Biochemist: What surface does this antibody Fv cover on its target, a WYL domain-containing protein from Luteolibacter?

The target: MSVLSHASLDEIRRSINQRRRIRFIYRKVEVIAEPHLFGNFRKTRAFVLCAWTVHPEERWEYFRLAEMRDVDILLETFGAAREGFNPYDPKIEMVDTSVRI

The starting design: VH: EVKLVESGGGLVKPGGSLKLSCAASGFDFIKYLMSWVRQSPEKRLEWVAEVYGTSRLKYYPDTVTGRFTISRDNAKNILYLEMSSLRSEDTAMYYCTRYRRDISTGEIDTYWGQGTLVTVSA VL: DILLTQSPASLSASVGETVTITCRASENIGIDLAWYQQKQGKSPQLLVYNADSLAEGVPSRFSGSGSDTQFSLKINTLQPEDFGTYYCQHSDPDRWTFGGGTKLEIK

Predicted structure:
Amino acid sequence: MSVLSHASLDEIRRSINQRRRIRFIYRKVEVIAEPHLFGNFRKTRAFVLCAWTVHPEERWEYFRLAEMRDVDILLETFGAAREGFNPYDPKIEMVDTSVRI
Amino acid sequence: EVKLVESGGGLVKPGGSLKLSCAASGFDFIKYLMSWVRQSPEKRLEWVAEVYGTSRLKYYPDTVTGRFTISRDNAKNILYLEMSSLRSEDTAMYYCTRYRRDISTGEIDTYWGQGTLVTVSA
Amino acid sequence: DILLTQSPASLSASVGETVTITCRASENIGIDLAWYQQKQGKSPQLLVYNADSLAEGVPSRFSGSGSDTQFSLKINTLQPEDFGTYYCQHSDPDRWTFGGGTKLEIK
Repeated sequence: MSVLSHASLDEIRRSINQRRRIRFIYRKVEVIAEPHLFGNFRKTRAFVLCAWTVHPEERWEYFRLAEMRDVDILLETFGAAREGFNPYDPKIEMVDTSVRI
Repeated sequence: EVKLVESGGGLVKPGGSLKLSCAASGFDFIKYLMSWVRQSPEKRLEWVAEVYGTSRLKYYPDTVTGRFTISRDNAKNILYLEMSSLRSEDTAMYYCTRYRRDISTGEIDTYWGQGTLVTVSA
Repeated sequence: DILLTQSPASLSASVGETVTITCRASENIGIDLAWYQQKQGKSPQLLVYNADSLAEGVPSRFSGSGSDTQFSLKINTLQPEDFGTYYCQHSDPDRWTFGGGTKLEIK
């Protein structure tokens, strides 16, 4: 039986602090992304990662921590925050970890 | 235009082996989860294998684990299913499928081939 | 493991009637339920995703509803091309789950 591992807080925090790309499975989609901000949604209280997706498409996305599977922190780094990053995202009630500007 | 064309089905005796192929065209193959789904003579649908594009991570249900192997050739856009130790309950139409979901809206982008028939009979 | 129980298993109806098919999940799956249609001799085709959103090209006489554990597919004003088998489907993080199917036959 194939069982996917759940994402942990420590690996999400580490990926943001180290500014490293991550690969994970989300709703049967393989995602490669640059994690920028981790916190909880104001409306739902769900823990979410705000990240710049590079695969399958290039755009900003929110990923619910509870739905992230098989996270792999890649060797590639993204150096600087992506253009359009808002560290004061109004959708986020409490920021746990964020890329420093 | 999206196409998925399965081949390699046939009649085989219990304990035998087959290798199925699915030729894919008309889309960016590496961006899609590729899967095999089978339909029994009783019309029940069962997922039997999946493989992700970039990492090539592979997953199987317990009913086929250890007997079936999925693989993909991203250069040729071909999906494979190697089946061994076949049993009568493996008799089914085997469909090649592609799948992707929009992360924000949940919209499903899926396509099914026409299938290839596998019959396992003494 | 999540189980999807469809009812009825089969159903006879006339062109022009309205029918409802149900799908029950063994645990809360939110809105993550899809409906597929399979016509005889063809592969399944997506009708509905996210419980109530119509796939592209699907006629408005189809509608999905429900959440959590209880879901329905309603077909208004049946047309001759609507006869076939209908499946509900949920994707578990570890696997895919299909309902047992509902065969819709012409009366």

Structural biologist: It covers several strands, the loop carrying target R27 and K28, and the N-terminus. Numbering is sequential along each chain, and binder residues are marked heavy or light. Nothing here is measured: structures and outcomes alike are computed.

Biochemist: What does heavy K58S do? That CDR-H2 lysine only grazes target S2.

Structural biologist: It ranks better than the start and becomes the incumbent. The serine makes no lasting target contact, so the contacts don't explain the gain.

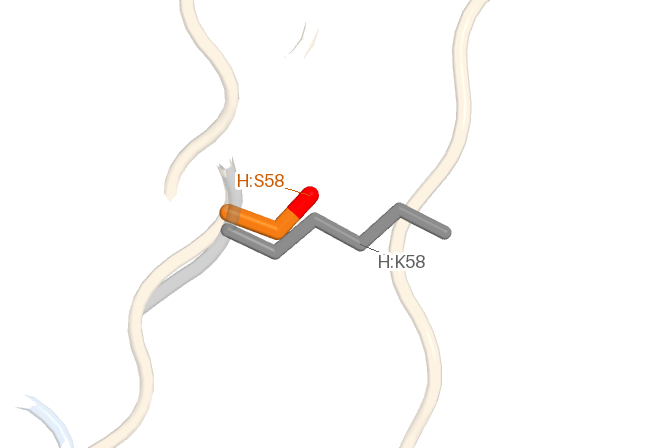
Heavy K58S, with no target residue near enough to draw; close-ups show old side chains gray, new ones orange and target residues blue. These views use one predicted model apiece and draw its polar contacts as dashes; the text follows the consensus of the predictions, so the two can differ.

Biochemist: And heavy S58G with light P93Y? The serine is free of the target, while the CDR-L3 proline rests against target R69.

Structural biologist: The predicted effect is negative. The tyrosine reaches target L4, I25, Y26, R27 and R69, but heavy S55 loses its side-chain hold on target R23 and E30. The bulky ring may displace the binder, or glycine may loosen CDR-H2.

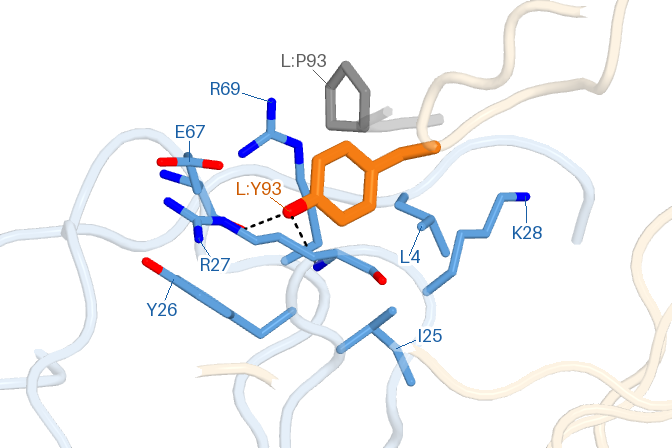
Light P93Y with target L4, I25, R27 and R69.

Biochemist: What about heavy Y99W with light D92K/R95E? The CDR-H3 tyrosine lies against target K28, which the other two brush.

Structural biologist: It ranks about level, so the incumbent stays. Tryptophan keeps that contact, and light K92 adds a backbone hydrogen bond to target K28. Bonds elsewhere come and go, perhaps cancelling out.

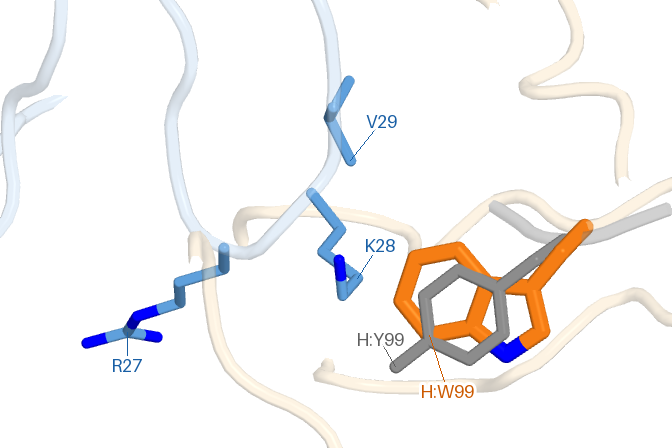
Heavy Y99W with target R27, K28 and V29.

Biochemist: Light D94V replaces an aspartate that skims target L4 and K28. Does that matter?

Structural biologist: The prediction is essentially unchanged, and it isn't kept. Valine settles against target S2 and L4 and bonds through its backbone to target K28, so extra contacts needn't help.

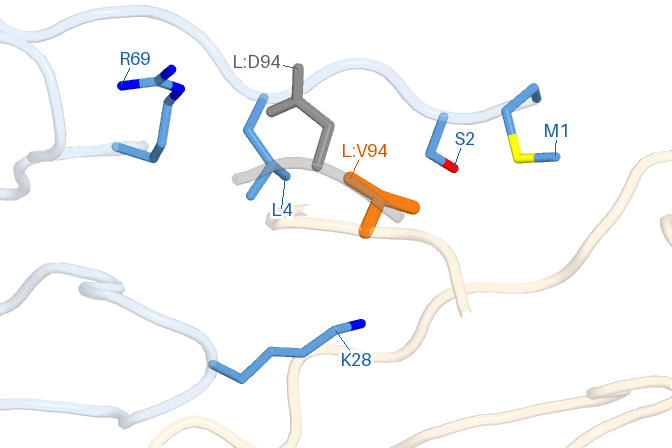
Light D94V with target S2, L4 and K28.

Biochemist: How about heavy Y52H/S55V with light D92Y? Heavy Y52 covers target I25, K28, V29 and E30, heavy S55 touches target R23 and hydrogen-bonds to E30, and light D92 grazes target K28.

Structural biologist: That candidate is predicted to bind far worse. Histidine loses target V29 and valine loses contact altogether, though light Y92 reaches target R27. A weakened CDR-H2 grip on the strand is the likely cost.

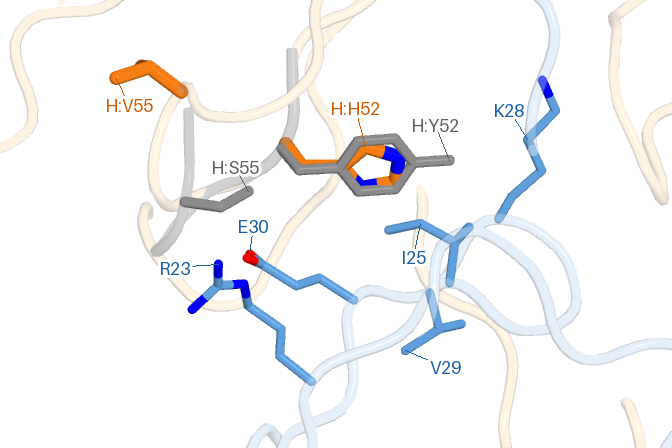
Heavy Y52H/S55V with target R23, I25, K28 and E30.

Biochemist: And heavy G53N/L57F/D102P? The glycine's backbone bonds to target E30, the leucine brushes target I25, and the aspartate forms a salt bridge with target R59.

Structural biologist: A large predicted loss, with no reliable placement of the binder. Crowding in CDR-H2 or a proline distorting CDR-H3 are only guesses.

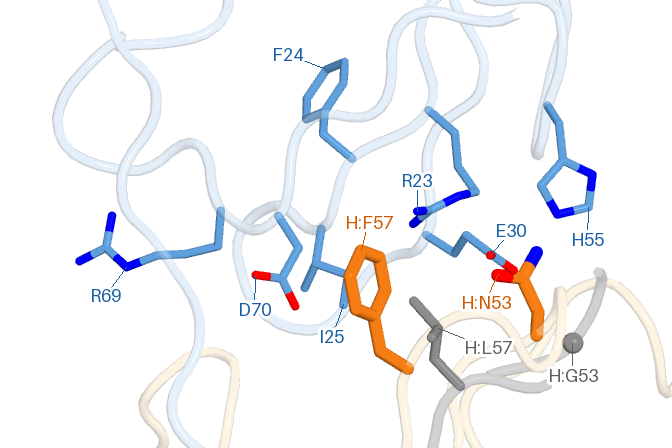
Heavy G53N/L57F laid onto the earlier pose, with target I25, E30 and D70.

Biochemist: What of heavy Y52F/R100F/S104N? Besides that same tyrosine, it replaces an arginine that touches target P56 and pairs with E57, and a serine skimming target E61.

Structural biologist: It comes out far behind in the prediction. Heavy F52 keeps the tyrosine's neighbours and heavy N104 meets target R59, but heavy F100 holds nothing. I suspect the lost salt bridge, though the missing hydroxyl may also count.

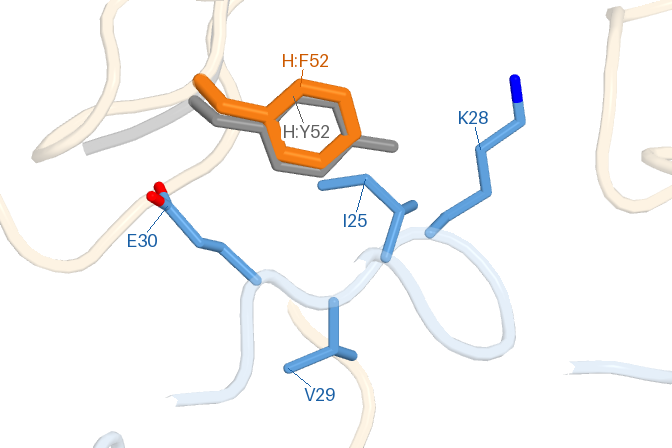
Heavy Y52F with target I25, K28, V29 and E30.

Biochemist: Heavy E50M changes the CDR-H2 glutamate that forms a salt bridge with target K28. What happens?

Structural biologist: It ranks far worse. Methionine hardly reaches the lysine and cannot balance its charge. As a lone substitution, this is good evidence that a lysine surrounded by binder side chains needs an acidic partner.

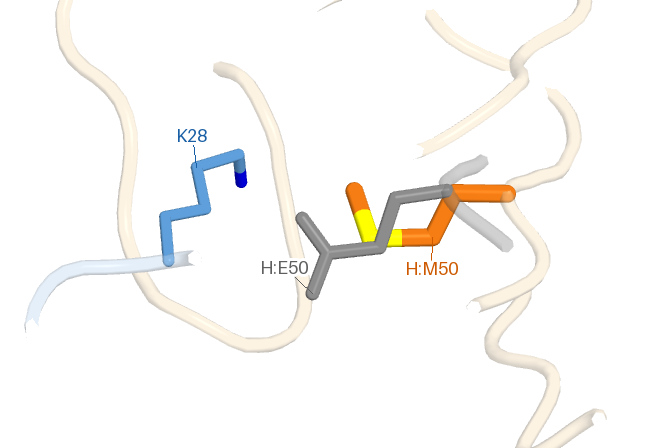
Heavy E50M with target K28.

Biochemist: And heavy E50R/D102Y with light D94W? The heavy acids pair with target K28 and R59 respectively, and the light one grazes target L4 and K28.

Structural biologist: The predicted effect is strongly negative, and the binder's position becomes uncertain. Arginine would plausibly repel target K28, but the other substitutions may share the blame.

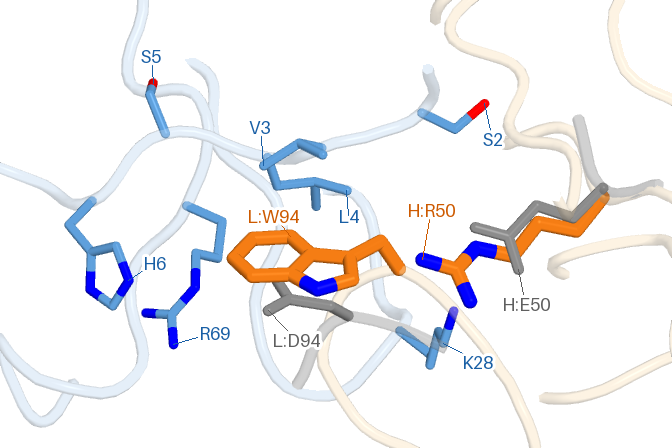
Light D94W and heavy E50R laid onto the earlier pose, with target L4, K28 and R69.

Biochemist: How does heavy Y99F with light P93D/D94N fare? The tyrosine leans on target K28, the proline on target R69, and the aspartate skims target L4 and K28.

Structural biologist: It is predicted to bind better, and all three carry forward. Light D93 forms a salt bridge with target R69, touches L4 and bonds through its backbone to K28, while the other two keep their predecessors' contacts. The new charge pair is the likeliest reason, though it isn't isolated.

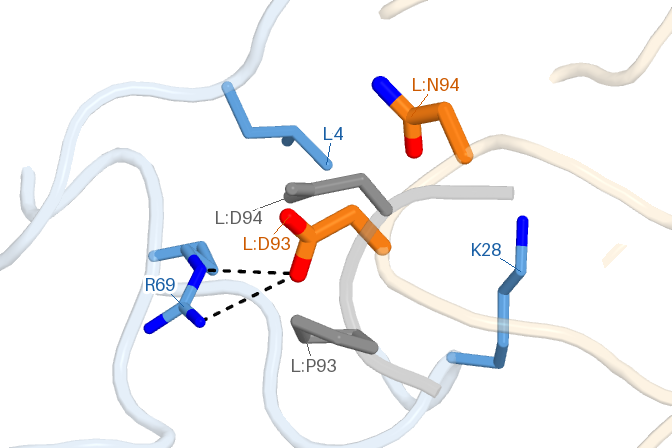
Light P93D/D94N with target L4, K28 and R69.

Biochemist: What about heavy I30T/R100L/R101Q? The CDR-H1 isoleucine brushes target H55, heavy R100 holds target P56 and E57, and heavy R101 bonds to target R27's backbone despite their like charges.

Structural biologist: It ranks worse. Threonine gains a backbone bond to target H55, but leucine touches only target V29, and glutamine mostly lets go. Losing the bridge to target E57 again seems costly.

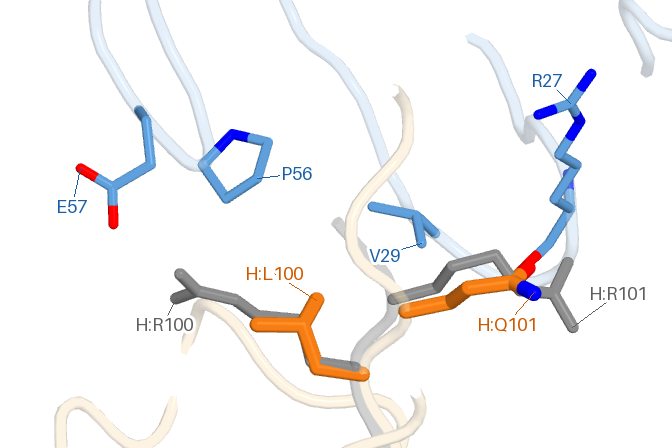
Heavy R100L/R101Q with target R27, V29, P56 and E57.

Biochemist: And heavy L33I/L57M? The first leucine sits against target K28, and the second grazes target I25 and D70.

Structural biologist: That gives a large predicted loss. Isoleucine still touches target K28, but heavy Y52 and F99 no longer do; methionine just skims target D70. Branching nearer the backbone may reshape the lysine's pocket.

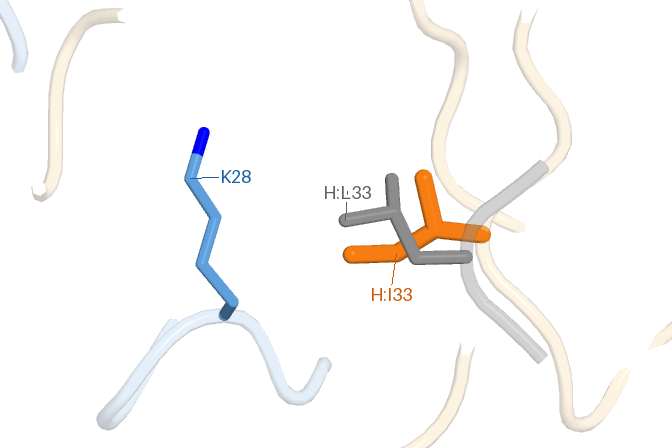
Heavy L33I with target K28.

Biochemist: What follows from heavy Y52L/D102G? The tyrosine now covers target I25, K28 and E30, and the aspartate pairs with target R59.

Structural biologist: The candidate falls far behind in the prediction. Leucine misses target K28, heavy L33 loses it too, and glycine gives up the salt bridge. Either the opened pocket or the lost charge could be responsible.

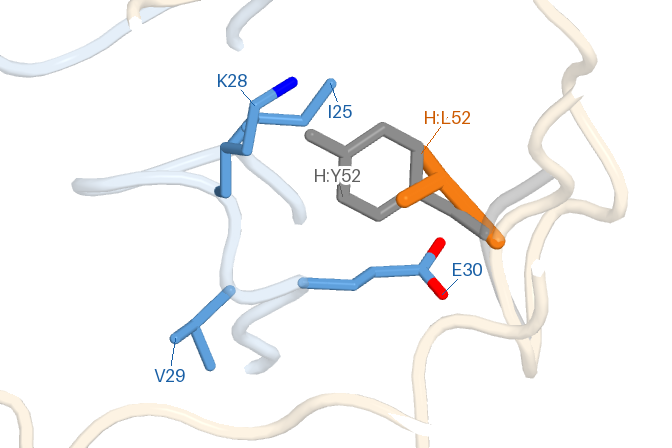
Heavy Y52L with target I25, K28 and E30.

Biochemist: How about heavy T54I/Y59G? The threonine hydrogen-bonds to target E30 and touches H55; the tyrosine lies against target S2 and L4 and bonds to D70.

Structural biologist: A predicted gain, making this the incumbent. Isoleucine keeps the backbone bond to target E30 and nestles against I32 and H55, while glycine drops all the tyrosine's contacts. Better hydrophobic packing probably helps, but removing the ring might too.

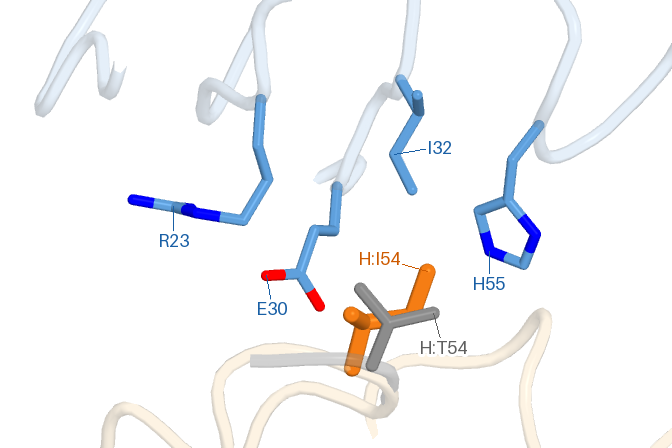
Heavy T54I with target R23, E30, I32 and H55.

Biochemist: And heavy S55F with light D32E? The serine touches target R23 and bonds to E30, and the CDR-L1 aspartate pairs with target R27.

Structural biologist: It is predicted to bind worse. Glutamate preserves the salt bridge, and phenylalanine keeps target R23 and the backbone bond. The serine hydroxyl's bond to target E30 is gone, which may explain the loss.

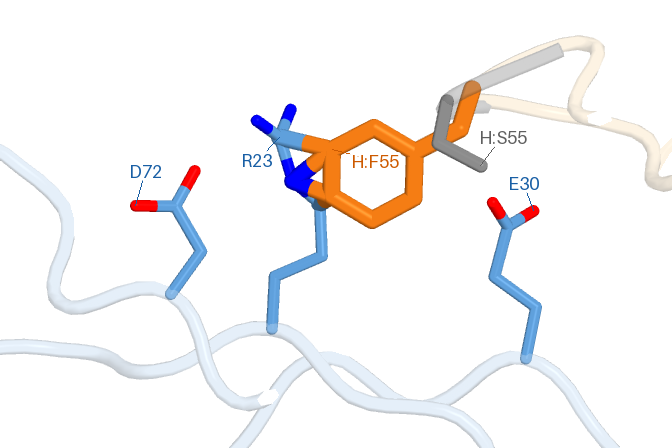
Heavy S55F with target R23, E30 and D72.

Biochemist: What does heavy Y52R/R101Q do? The tyrosine spans target I25, K28 and E30, and the arginine lies along target R27, bonding to its backbone.

Structural biologist: It ranks far worse. Heavy R52 and L33 both miss target K28, and glutamine only brushes target R27 and V29. A positive charge replacing the ring probably suits the neighbouring lysine poorly.

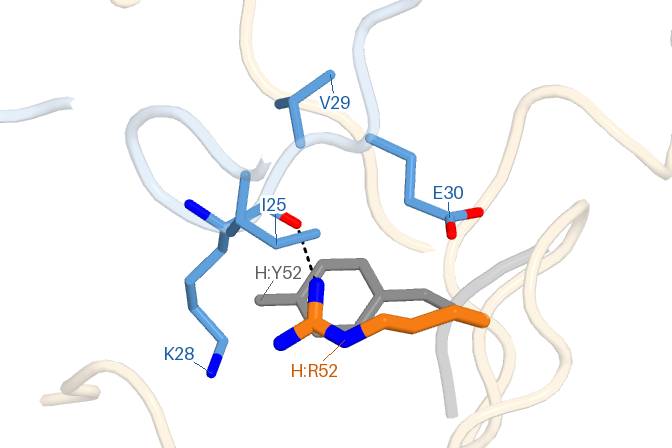
Heavy Y52R with target I25, K28, V29 and E30.

Biochemist: And heavy L57A? The leucine now rests against target I25 and D70.

Structural biologist: There is no clear predicted change, so the incumbent stands. Alanine loses both contacts, suggesting they contribute little.

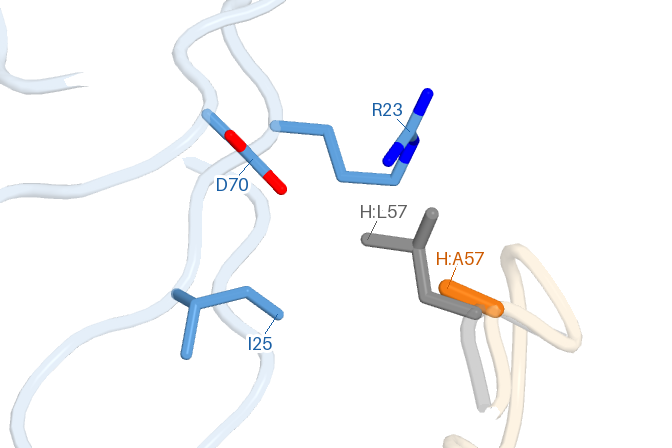
Heavy L57A with target R23, I25 and D70.

Biochemist: Which design is best overall?

Structural biologist: The one with heavy T54I/K58S/Y59G/Y99F and light P93D/D94N. It ranks far better than the start, with a confidently predicted interface.

Its sequence: VH: EVKLVESGGGLVKPGGSLKLSCAASGFDFIKYLMSWVRQSPEKRLEWVAEVYGISRLSGYPDTVTGRFTISRDNAKNILYLEMSSLRSEDTAMYYCTRFRRDISTGEIDTYWGQGTLVTVSA VL: DILLTQSPASLSASVGETVTITCRASENIGIDLAWYQQKQGKSPQLLVYNADSLAEGVPSRFSGSGSDTQFSLKINTLQPEDFGTYYCQHSDDNRWTFGGGTKLEIK

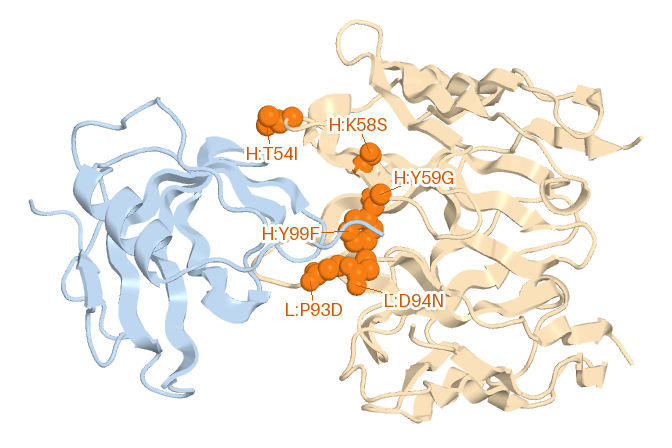
The final complex, target pale blue and binder pale orange, with side chains that differ from the start as orange spheres.

Biochemist: So what does this target want from a binder?

Structural biologist: The predictions favor enclosing target K28, with an acid at heavy 50 and heavy L33, Y52 and F99 and light W96 around it. Along the strand at target E30, they favor backbone hydrogen bonds, glycine at heavy 53, a hydrophobic side chain at heavy 54 and serine at heavy 55. Around these go complementary charges: heavy R100 for target E57, heavy D102 for target R59, and light D93 for target R69. Heavy 57 and 59 and light 94 look tolerant.

Avoid removing those charges, putting positive ones beside target K28, or reshaping its pocket. The case for heavy E50 is firmest, since most other preferences rest on combined substitutions.